Engineer: A glutamate on a short helix sits at the heart of this site. The target is a bacterial DUF5615 domain-containing protein, and the binder is a nanobody, numbered sequentially along its chain.

Target: MARLLVDMNLSSEWITLLQAAGHQAVHWSEVGDPRAPDTDLMRWALNNGYAIFTHDLDFGTMLALSGAHGPSVLQVRCLNVLPDAIGPLVLSLLMTYAAEIDQGALVVADERRERVRILPLNRQG

Starting nanobody: QVQLVESGGGLVQAGDSLRLSCAASGRTPGIIYAGWFRQALGKEREFVAVINWPRGKTYYTDSVKGRFTISRDNAKNTVYLQMNSLKPEDTAVYYCARTDRGYGKFPTKEEQYDYWGQGTQVTVSS

The two are predicted to dock like this:
Amino acid sequence: MARLLVDMNLSSEWITLLQAAGHQAVHWSEVGDPRAPDTDLMRWALNNGYAIFTHDLDFGTMLALSGAHGPSVLQVRCLNVLPDAIGPLVLSLLMTYAAEIDQGALVVADERRERVRILPLNRQG
Amino acid sequence: QVQLVESGGGLVQAGDSLRLSCAASGRTPGIIYAGWFRQALGKEREFVAVINWPRGKTYYTDSVKGRFTISRDNAKNTVYLQMNSLKPEDTAVYYCARTDRGYGKFPTKEEQYDYWGQGTQVTVSS
Repeated sequence: MARLLVDMNLSSEWITLLQAAGHQAVHWSEVGDPRAPDTDLMRWALNNGYAIFTHDLDFGTMLALSGAHGPSVLQVRCLNVLPDAIGPLVLSLLMTYAAEIDQGALVVADERRERVRILPLNRQG
Repeated sequence: QVQLVESGGGLVQAGDSLRLSCAASGRTPGIIYAGWFRQALGKEREFVAVINWPRGKTYYTDSVKGRFTISRDNAKNTVYLQMNSLKPEDTAVYYCARTDRGYGKFPTKEEQYDYWGQGTQVTVSS
């Protein structure tokens, strides 16, 4: 069971699929200003106990630079990110890495492989 | 263990106005949608109106557009339905409902709502 904040760069159709699979999900357009900066999404997700589901590289970069322990981020790097294309992949990732996402993780995946990094991300000093 | 309680129903004449209130008690998690449904005698319960709690956006069934207004007061944890220009066909038991789930669009189906009130009767005589 995950609680997912779906970023503006992913279709709101994801909400139907995620809810049908037993996850809580909300599209950013349902709770925030569509033009808000990514930092607003991160703050909202952290304050409300959500992981961020996104196609954007920026959230992983922000976690790396800040050293934050959350929110968790599920980042897909697929060519087609519609639910019809990668729904099974995303649901599999949520099942496989449920504990890591609950505790704080960056999960980056495409059609062939995934990487899971436990937060906070290590910064080379 | 959210409890929803409707109030403001009653008997009125066609053309009158009523305002329904739906107060929540108990712990209320982050509510995303609050709505009103109604059930006329011998009919299925039907969608009336919904408000997106965080953003304040609203959606109405066609038969009430321009006459009914849904609103919310975050401080009082209350949703309202202002009903103007009432018609006899608006006679029904009105139910408030809430959900803390997202849907990507306005939820207009009963099964999309998790918390329900017991209903308040609105009777509009001609």

How do they meet?

Analyst: That glutamate is the target's Glu30. The binder's Tyr33 in CDR1 rests against it and hydrogen-bonds to it, as do the backbones of Tyr103 and Gly104 in CDR3. CDR2 covers the target's Val31 and the following loop, while CDR3 also reaches its Gln19 and Ala25. Every structure and outcome here comes from computation, not from an assay.

Engineer: With the start as our working design, how would you categorise N52Q/G102Y?

Analyst: Predicted to be affinity-reducing. The binder's Asn52 in CDR2 hydrogen-bonds to the backbone of the target's Glu30, and its Gly102 in CDR3 uses its own backbone to bond with the target's Gln19 and Ala25. With both residues enlarged, no reliable binding arrangement emerges. Either mutation could be responsible.

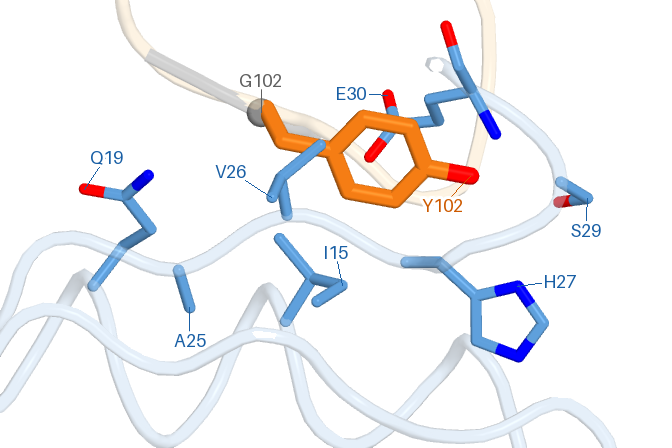
G102Y is overlaid on the earlier pose near the target's Gln19 and Ala25, with the old side chain gray, the new one orange and target residues blue. These views use one predicted model apiece and draw its polar contacts as dashes; the discussion ignores those that don't recur across predictions.

Engineer: How does R55S fare against the working design?

Analyst: It is predicted to fare worse. The binder's Arg55 in CDR2 lies along the target's Val31, Gly32 and Asp33 and hydrogen-bonds to the Gly32 backbone. With serine, the placement of the nanobody becomes uncertain, perhaps because so short a side chain cannot cover that stretch.

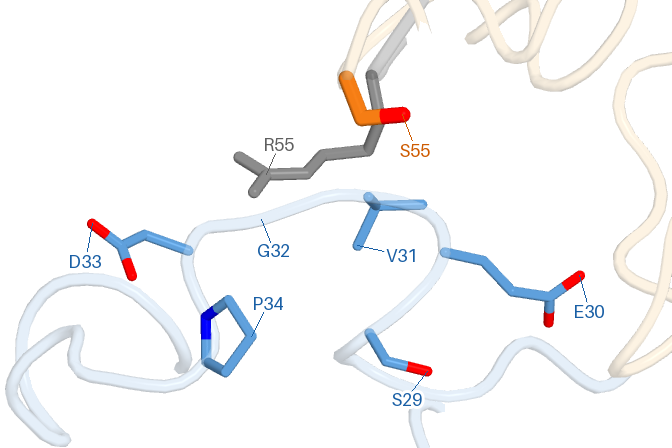
R55S is shown beside the target's Val31, Gly32 and Asp33.

Engineer: Is G102E a favourable change?

Analyst: No, it is modelled as unfavourable, and the complex has no dependable geometry. The binder's Gly102 pairs backbone to backbone with the target's Ala25, which lies in a strand. Such pairing brings the chains close, probably too close to accommodate a glutamate.

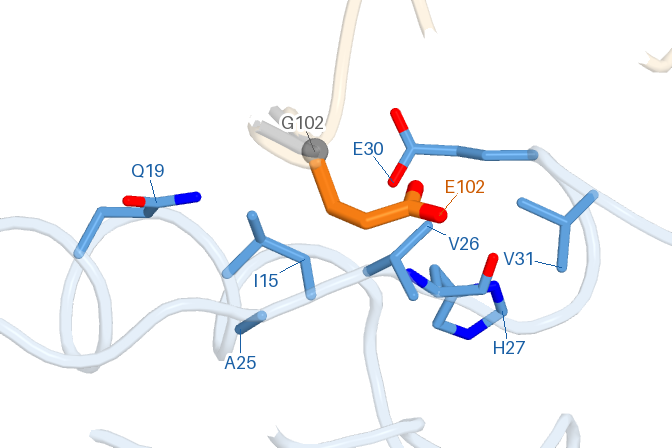
G102E is overlaid on the earlier pose near the target's Gln19, Ala25 and Val26.

Engineer: Does R55Y improve binding?

Analyst: No, predicted binding gets worse. Tyrosine offers bulk, but no trustworthy arrangement replaces the one arginine has along the target's Val31 to Asp33. A rigid ring may be poorly shaped for bonding to the backbone there.

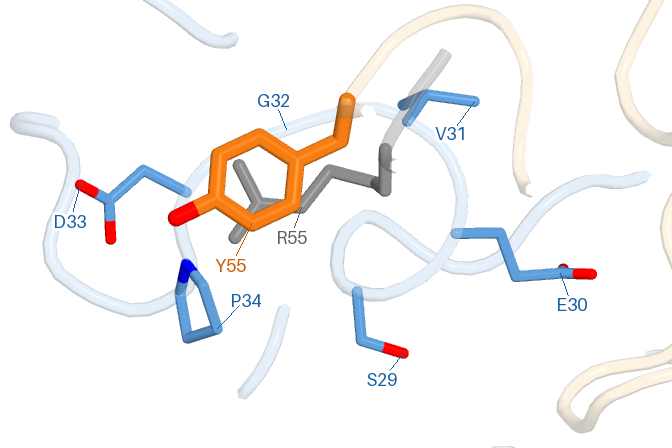
R55Y is shown with the target's Ser29 through Pro34.

Engineer: Which category fits N52G/R55N?

Analyst: Strongly affinity-enhancing in the prediction, so this becomes the working design. The binder's Gly52 gives up asparagine's bond to the target's Glu30 backbone and makes no lasting contact. Its new Asn55 bonds to the backbones of the target's Ser29 and Glu30 while still lying against Val31 and Gly32. In CDR3, the binder's Arg101 loses its packing against the target's Gln19. A compact amide suits exposed backbone, and glycine may make room for it, but this variant cannot divide the credit.

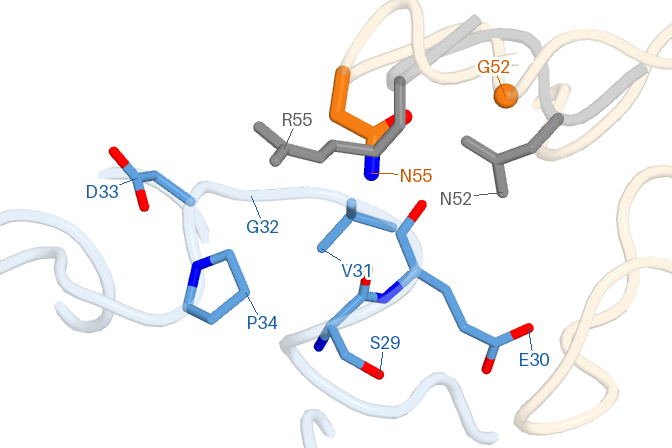
N52G/R55N is shown beside the target's Ser29, Glu30, Val31 and Gly32.

Engineer: How does P54W compare?

Analyst: It is expected to fare better, and it is carried forward. Proline at this CDR2 position touches only the target's Val31. Tryptophan keeps that contact and extends to Trp44 and Asn48 on a neighbouring target helix. The broad ring probably buries surface that proline leaves exposed.

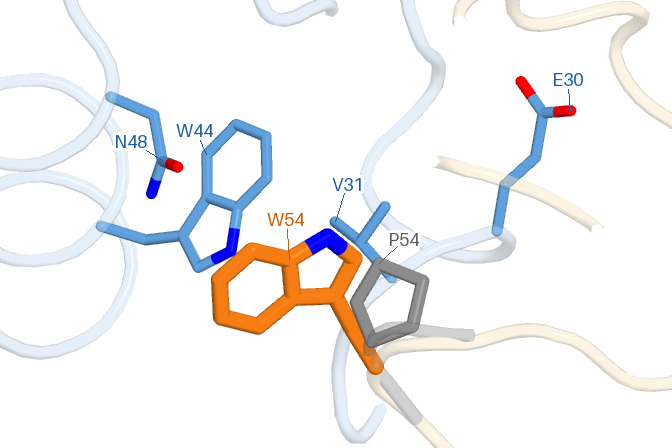
P54W is shown with the target's Val31, Trp44 and Asn48.

Engineer: Would Y33S/Y103R be favourable?

Analyst: No, it is predicted to be highly unfavourable, with no convincing complex. Both binder tyrosines engage the target's Glu30, Tyr33 through packing and a hydrogen bond, and Tyr103 through its backbone. Serine removes the ring at position 33, and arginine might unsettle CDR3 despite complementing glutamate's charge. Their separate effects are unknown.

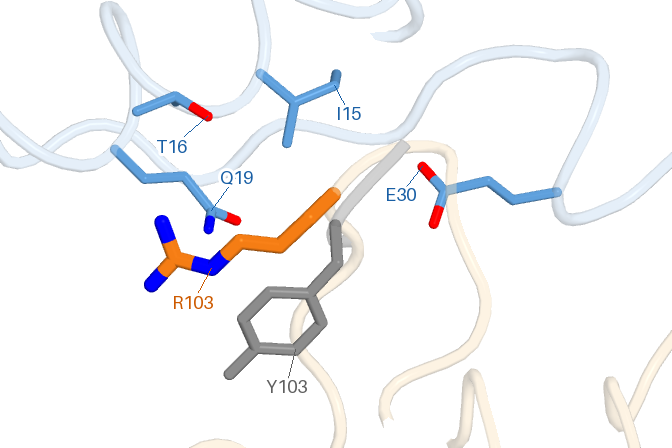
Y103R is overlaid on the earlier pose near the target's Ile15, Gln19 and Glu30.

Engineer: Does G102N help binding?

Analyst: No, computed binding is far worse, and the nanobody finds no clear placement. Asparagine is good at hydrogen bonding, but the binder's Gly102 already bonds to the target's Gln19 and Ala25 through its backbone. An added side chain likely obstructs that approach.

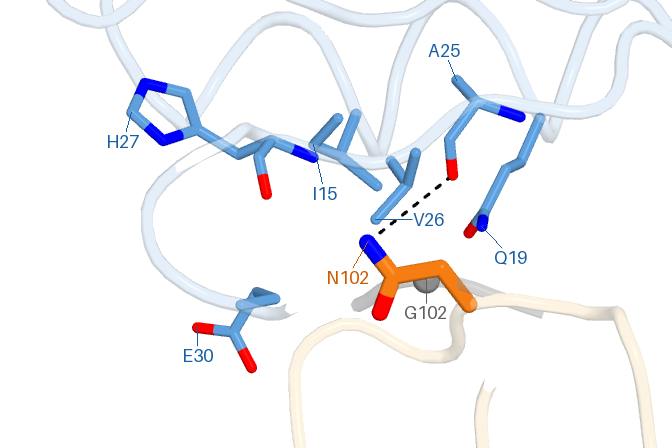
G102N is shown near the target's Ile15, Gln19 and Ala25.

Engineer: How would you classify N55M?

Analyst: Affinity-reducing, by prediction. Methionine lies along the target's Val31, Gly32 and Asp33, but the bonds from the binder's Asn55 to the Ser29 and Glu30 backbones disappear. This suggests that nonpolar contact here is a poor substitute for well-placed hydrogen bonds.

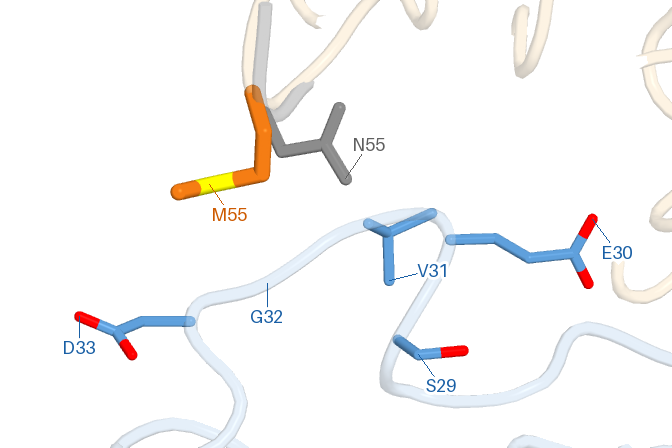
N55M is shown with the target's Ser29 through Asp33.

Engineer: How does W54Y/G102H fare?

Analyst: Far worse in the model, with no well-defined complex. Tyrosine shrinks the binder ring that spans the target's Val31, Trp44 and Asn48, while histidine adds a ring where the binder's backbone meets Gln19 and Ala25. The earlier Gly102 variants make histidine a plausible cause, so this says little about tyrosine at position 54.

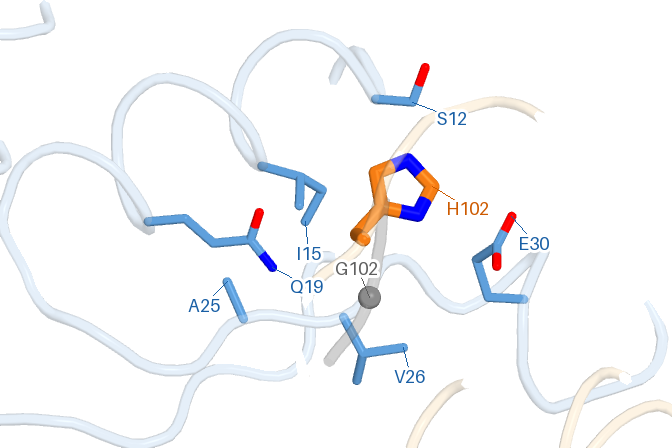
G102H is shown near the target's Gln19, Ala25 and Val26.

Engineer: Is Y33R/G102I a favourable pair?

Analyst: No, it is computed to be very unfavourable. Arginine at binder position 33 could in principle replace tyrosine's contacts with a salt bridge to the target's Glu30, but no credible arrangement appears. Branched isoleucine may also crowd the backbone pairing with the target's Ala25, so the arginine cannot be judged alone.

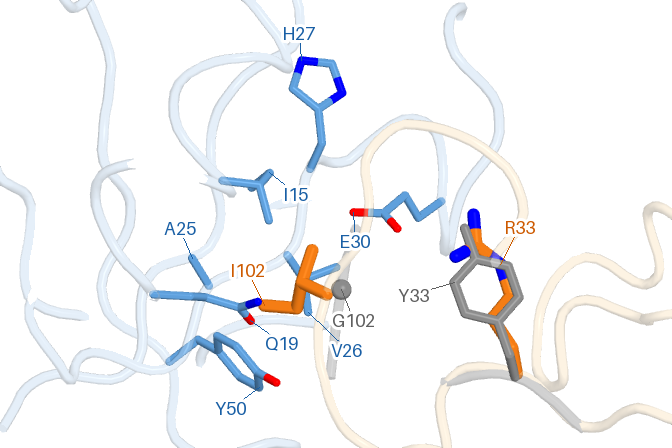
G102I/Y33R is overlaid on the earlier pose near the target's Gln19, Ala25 and Glu30.

Engineer: Does P29S in the binder improve binding?

Analyst: Yes, according to the prediction, and it joins the working design. Neither proline nor serine at this CDR1 position keeps any consistent contact with the target, so contacts do not explain the gain. Releasing proline's backbone constraint might let the loop settle differently.

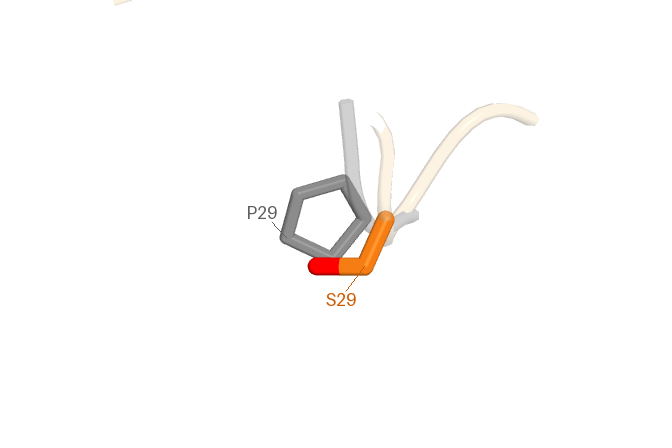
The binder's P29S is shown, with no target residue near enough to draw.

Engineer: Where would you put N55Y?

Analyst: It is modelled as affinity-reducing. The binder's Asn55 bonds to the backbones of the target's Ser29 and Glu30 and touches Val31 and Gly32. Tyrosine lies farther along, against Gly32, Asp33 and Pro34, and lacks those bonds. As with methionine, the added packing apparently fails to compensate.

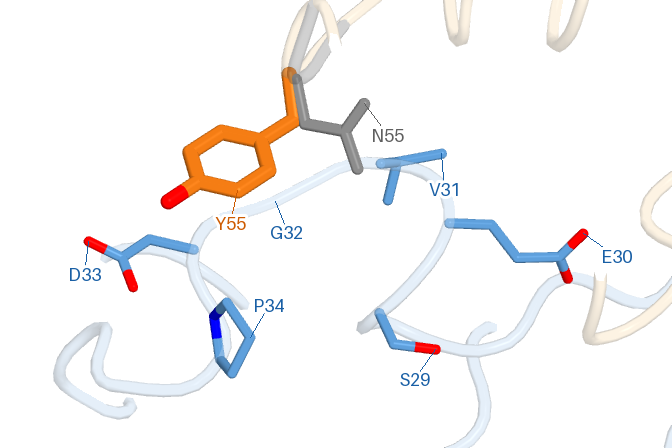
N55Y is shown beside the target's Gly32, Asp33 and Pro34.

Engineer: How does G104T stand against the working design?

Analyst: It is predicted to fare much worse. The binder's Gly104 in CDR3 bonds to the target's Glu30 through its backbone, whereas threonine loses that bond and touches the target's Ser12. The binder's Tyr33 also stops packing against Glu30, and its Trp54 comes off the target's Asn48. One branched side chain seems to shift the fit across all the CDR loops.

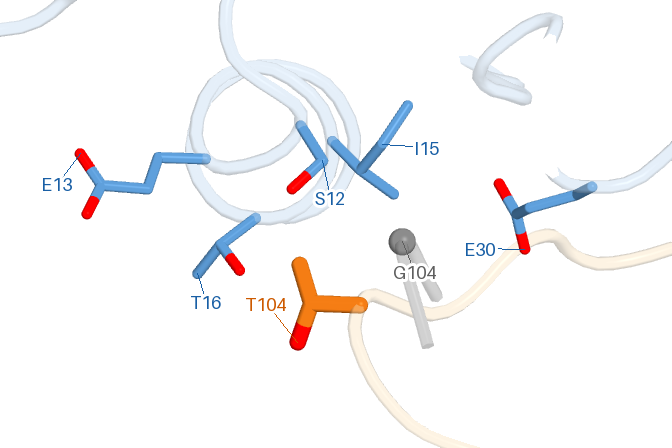
G104T is shown near the target's Ser12, Ile15 and Glu30.

Engineer: Could G102S be favourable?

Analyst: No, it is expected to be strongly unfavourable. Even with a side chain this small, the model cannot place the binder with any assurance, and the bonds to the target's Gln19 and Ala25 are no longer established. Either space is very tight or the loop needs a backbone shape that glycine adopts most easily.

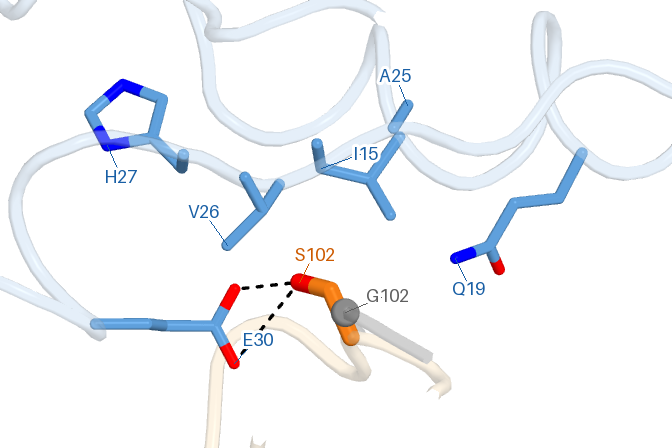
G102S is shown near the target's Gln19, Ala25 and His27.

Engineer: Does R101L/G104R strengthen binding?

Analyst: No, predicted binding is much worse, and the arrangement is unresolved. The binder's Arg101 only grazes the target's Gln19, while its Gly104 bonds to Glu30. Given the threonine result, crowding at position 104 is the likelier cause, though leucine may contribute.

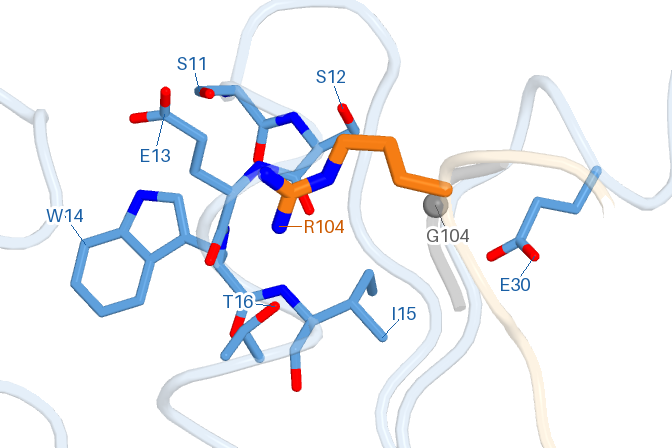
G104R is overlaid on the earlier pose near the target's Ser12, Ile15 and Glu30.

Engineer: What is the category for W54P?

Analyst: Affinity-reducing in the calculation. Restoring the binder's proline keeps the contact with the target's Val31 but gives up Trp44 and Asn48. This supports the inference that tryptophan helps by reaching that helix.

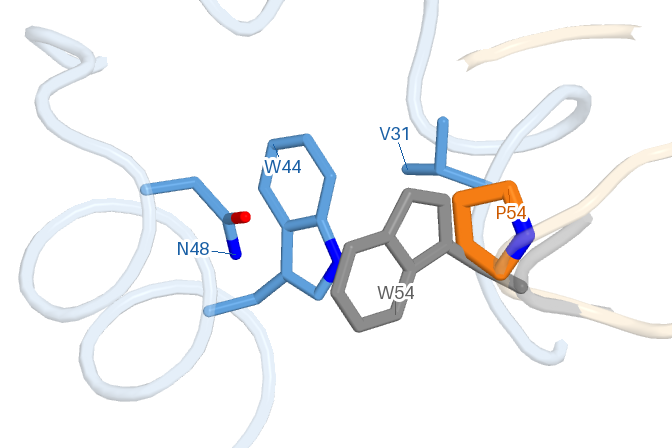
W54P is shown with the target's Val31, Trp44 and Asn48.

Engineer: How does G102Y fare on its own?

Analyst: Far worse, the model predicts. The binder's close backbone approach to the target's Gln19 and Ala25 gives way to an uncertain placement. Tyrosine needs no accompanying mutation to do this in the working design, which fits a position with no tolerance for a side chain.

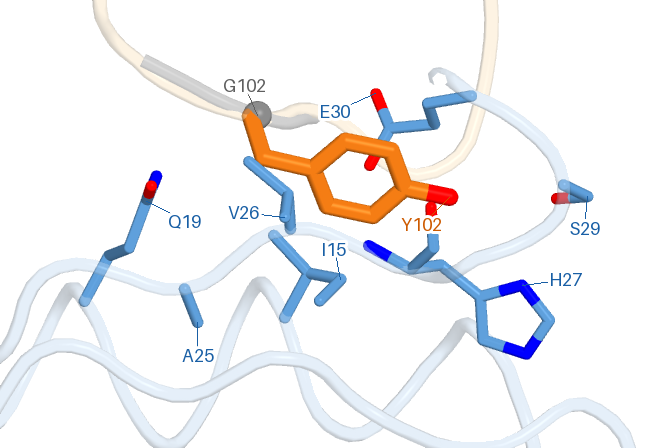
G102Y is overlaid on the earlier pose near the target's Gln19, Ala25 and Glu30.

Engineer: Which design comes out best overall?

Analyst: The one carrying P29S/N52G/P54W/R55N. It is predicted to bind far better than the start, and its interface is modelled with confidence.

Final nanobody: QVQLVESGGGLVQAGDSLRLSCAASGRTSGIIYAGWFRQALGKEREFVAVIGWWNGKTYYTDSVKGRFTISRDNAKNTVYLQMNSLKPEDTAVYYCARTDRGYGKFPTKEEQYDYWGQGTQVTVSS

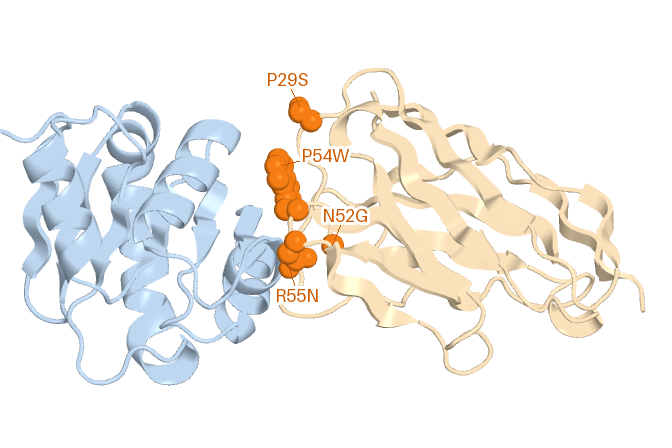
The final complex shows the target in pale blue, the binder in pale orange and the side chains that differ from the start as orange spheres.

Engineer: So what does this target want from a binder?

Analyst: The predictions favor a close fit around the target's Glu30, made by the binder's Tyr33 and the backbones of Tyr103 and Gly104, with Gly102 bonding to the target's Gln19 and Ala25. They favor glycine at both 102 and 104, since every variant replacing either fares worse. The tyrosines are reasonable to keep, though neither is changed alone.

At binder position 54, they favor a large aromatic side chain, tryptophan, spanning the target's Val31, Trp44 and Asn48. The binder's unchanged Ile32 adds nonpolar contact with the target's Val26, Val31 and Trp44. At position 55, they favor asparagine, introduced together with Gly52, bonding to the backbones of the target's Ser29 and Glu30. Serine is preferred to proline at binder position 29, for reasons the contacts leave open.

The changes to avoid are adding side chains at the CDR3 glycines, shrinking Trp54 to proline, and trading the hydrogen bonds of Asn55 for bulk.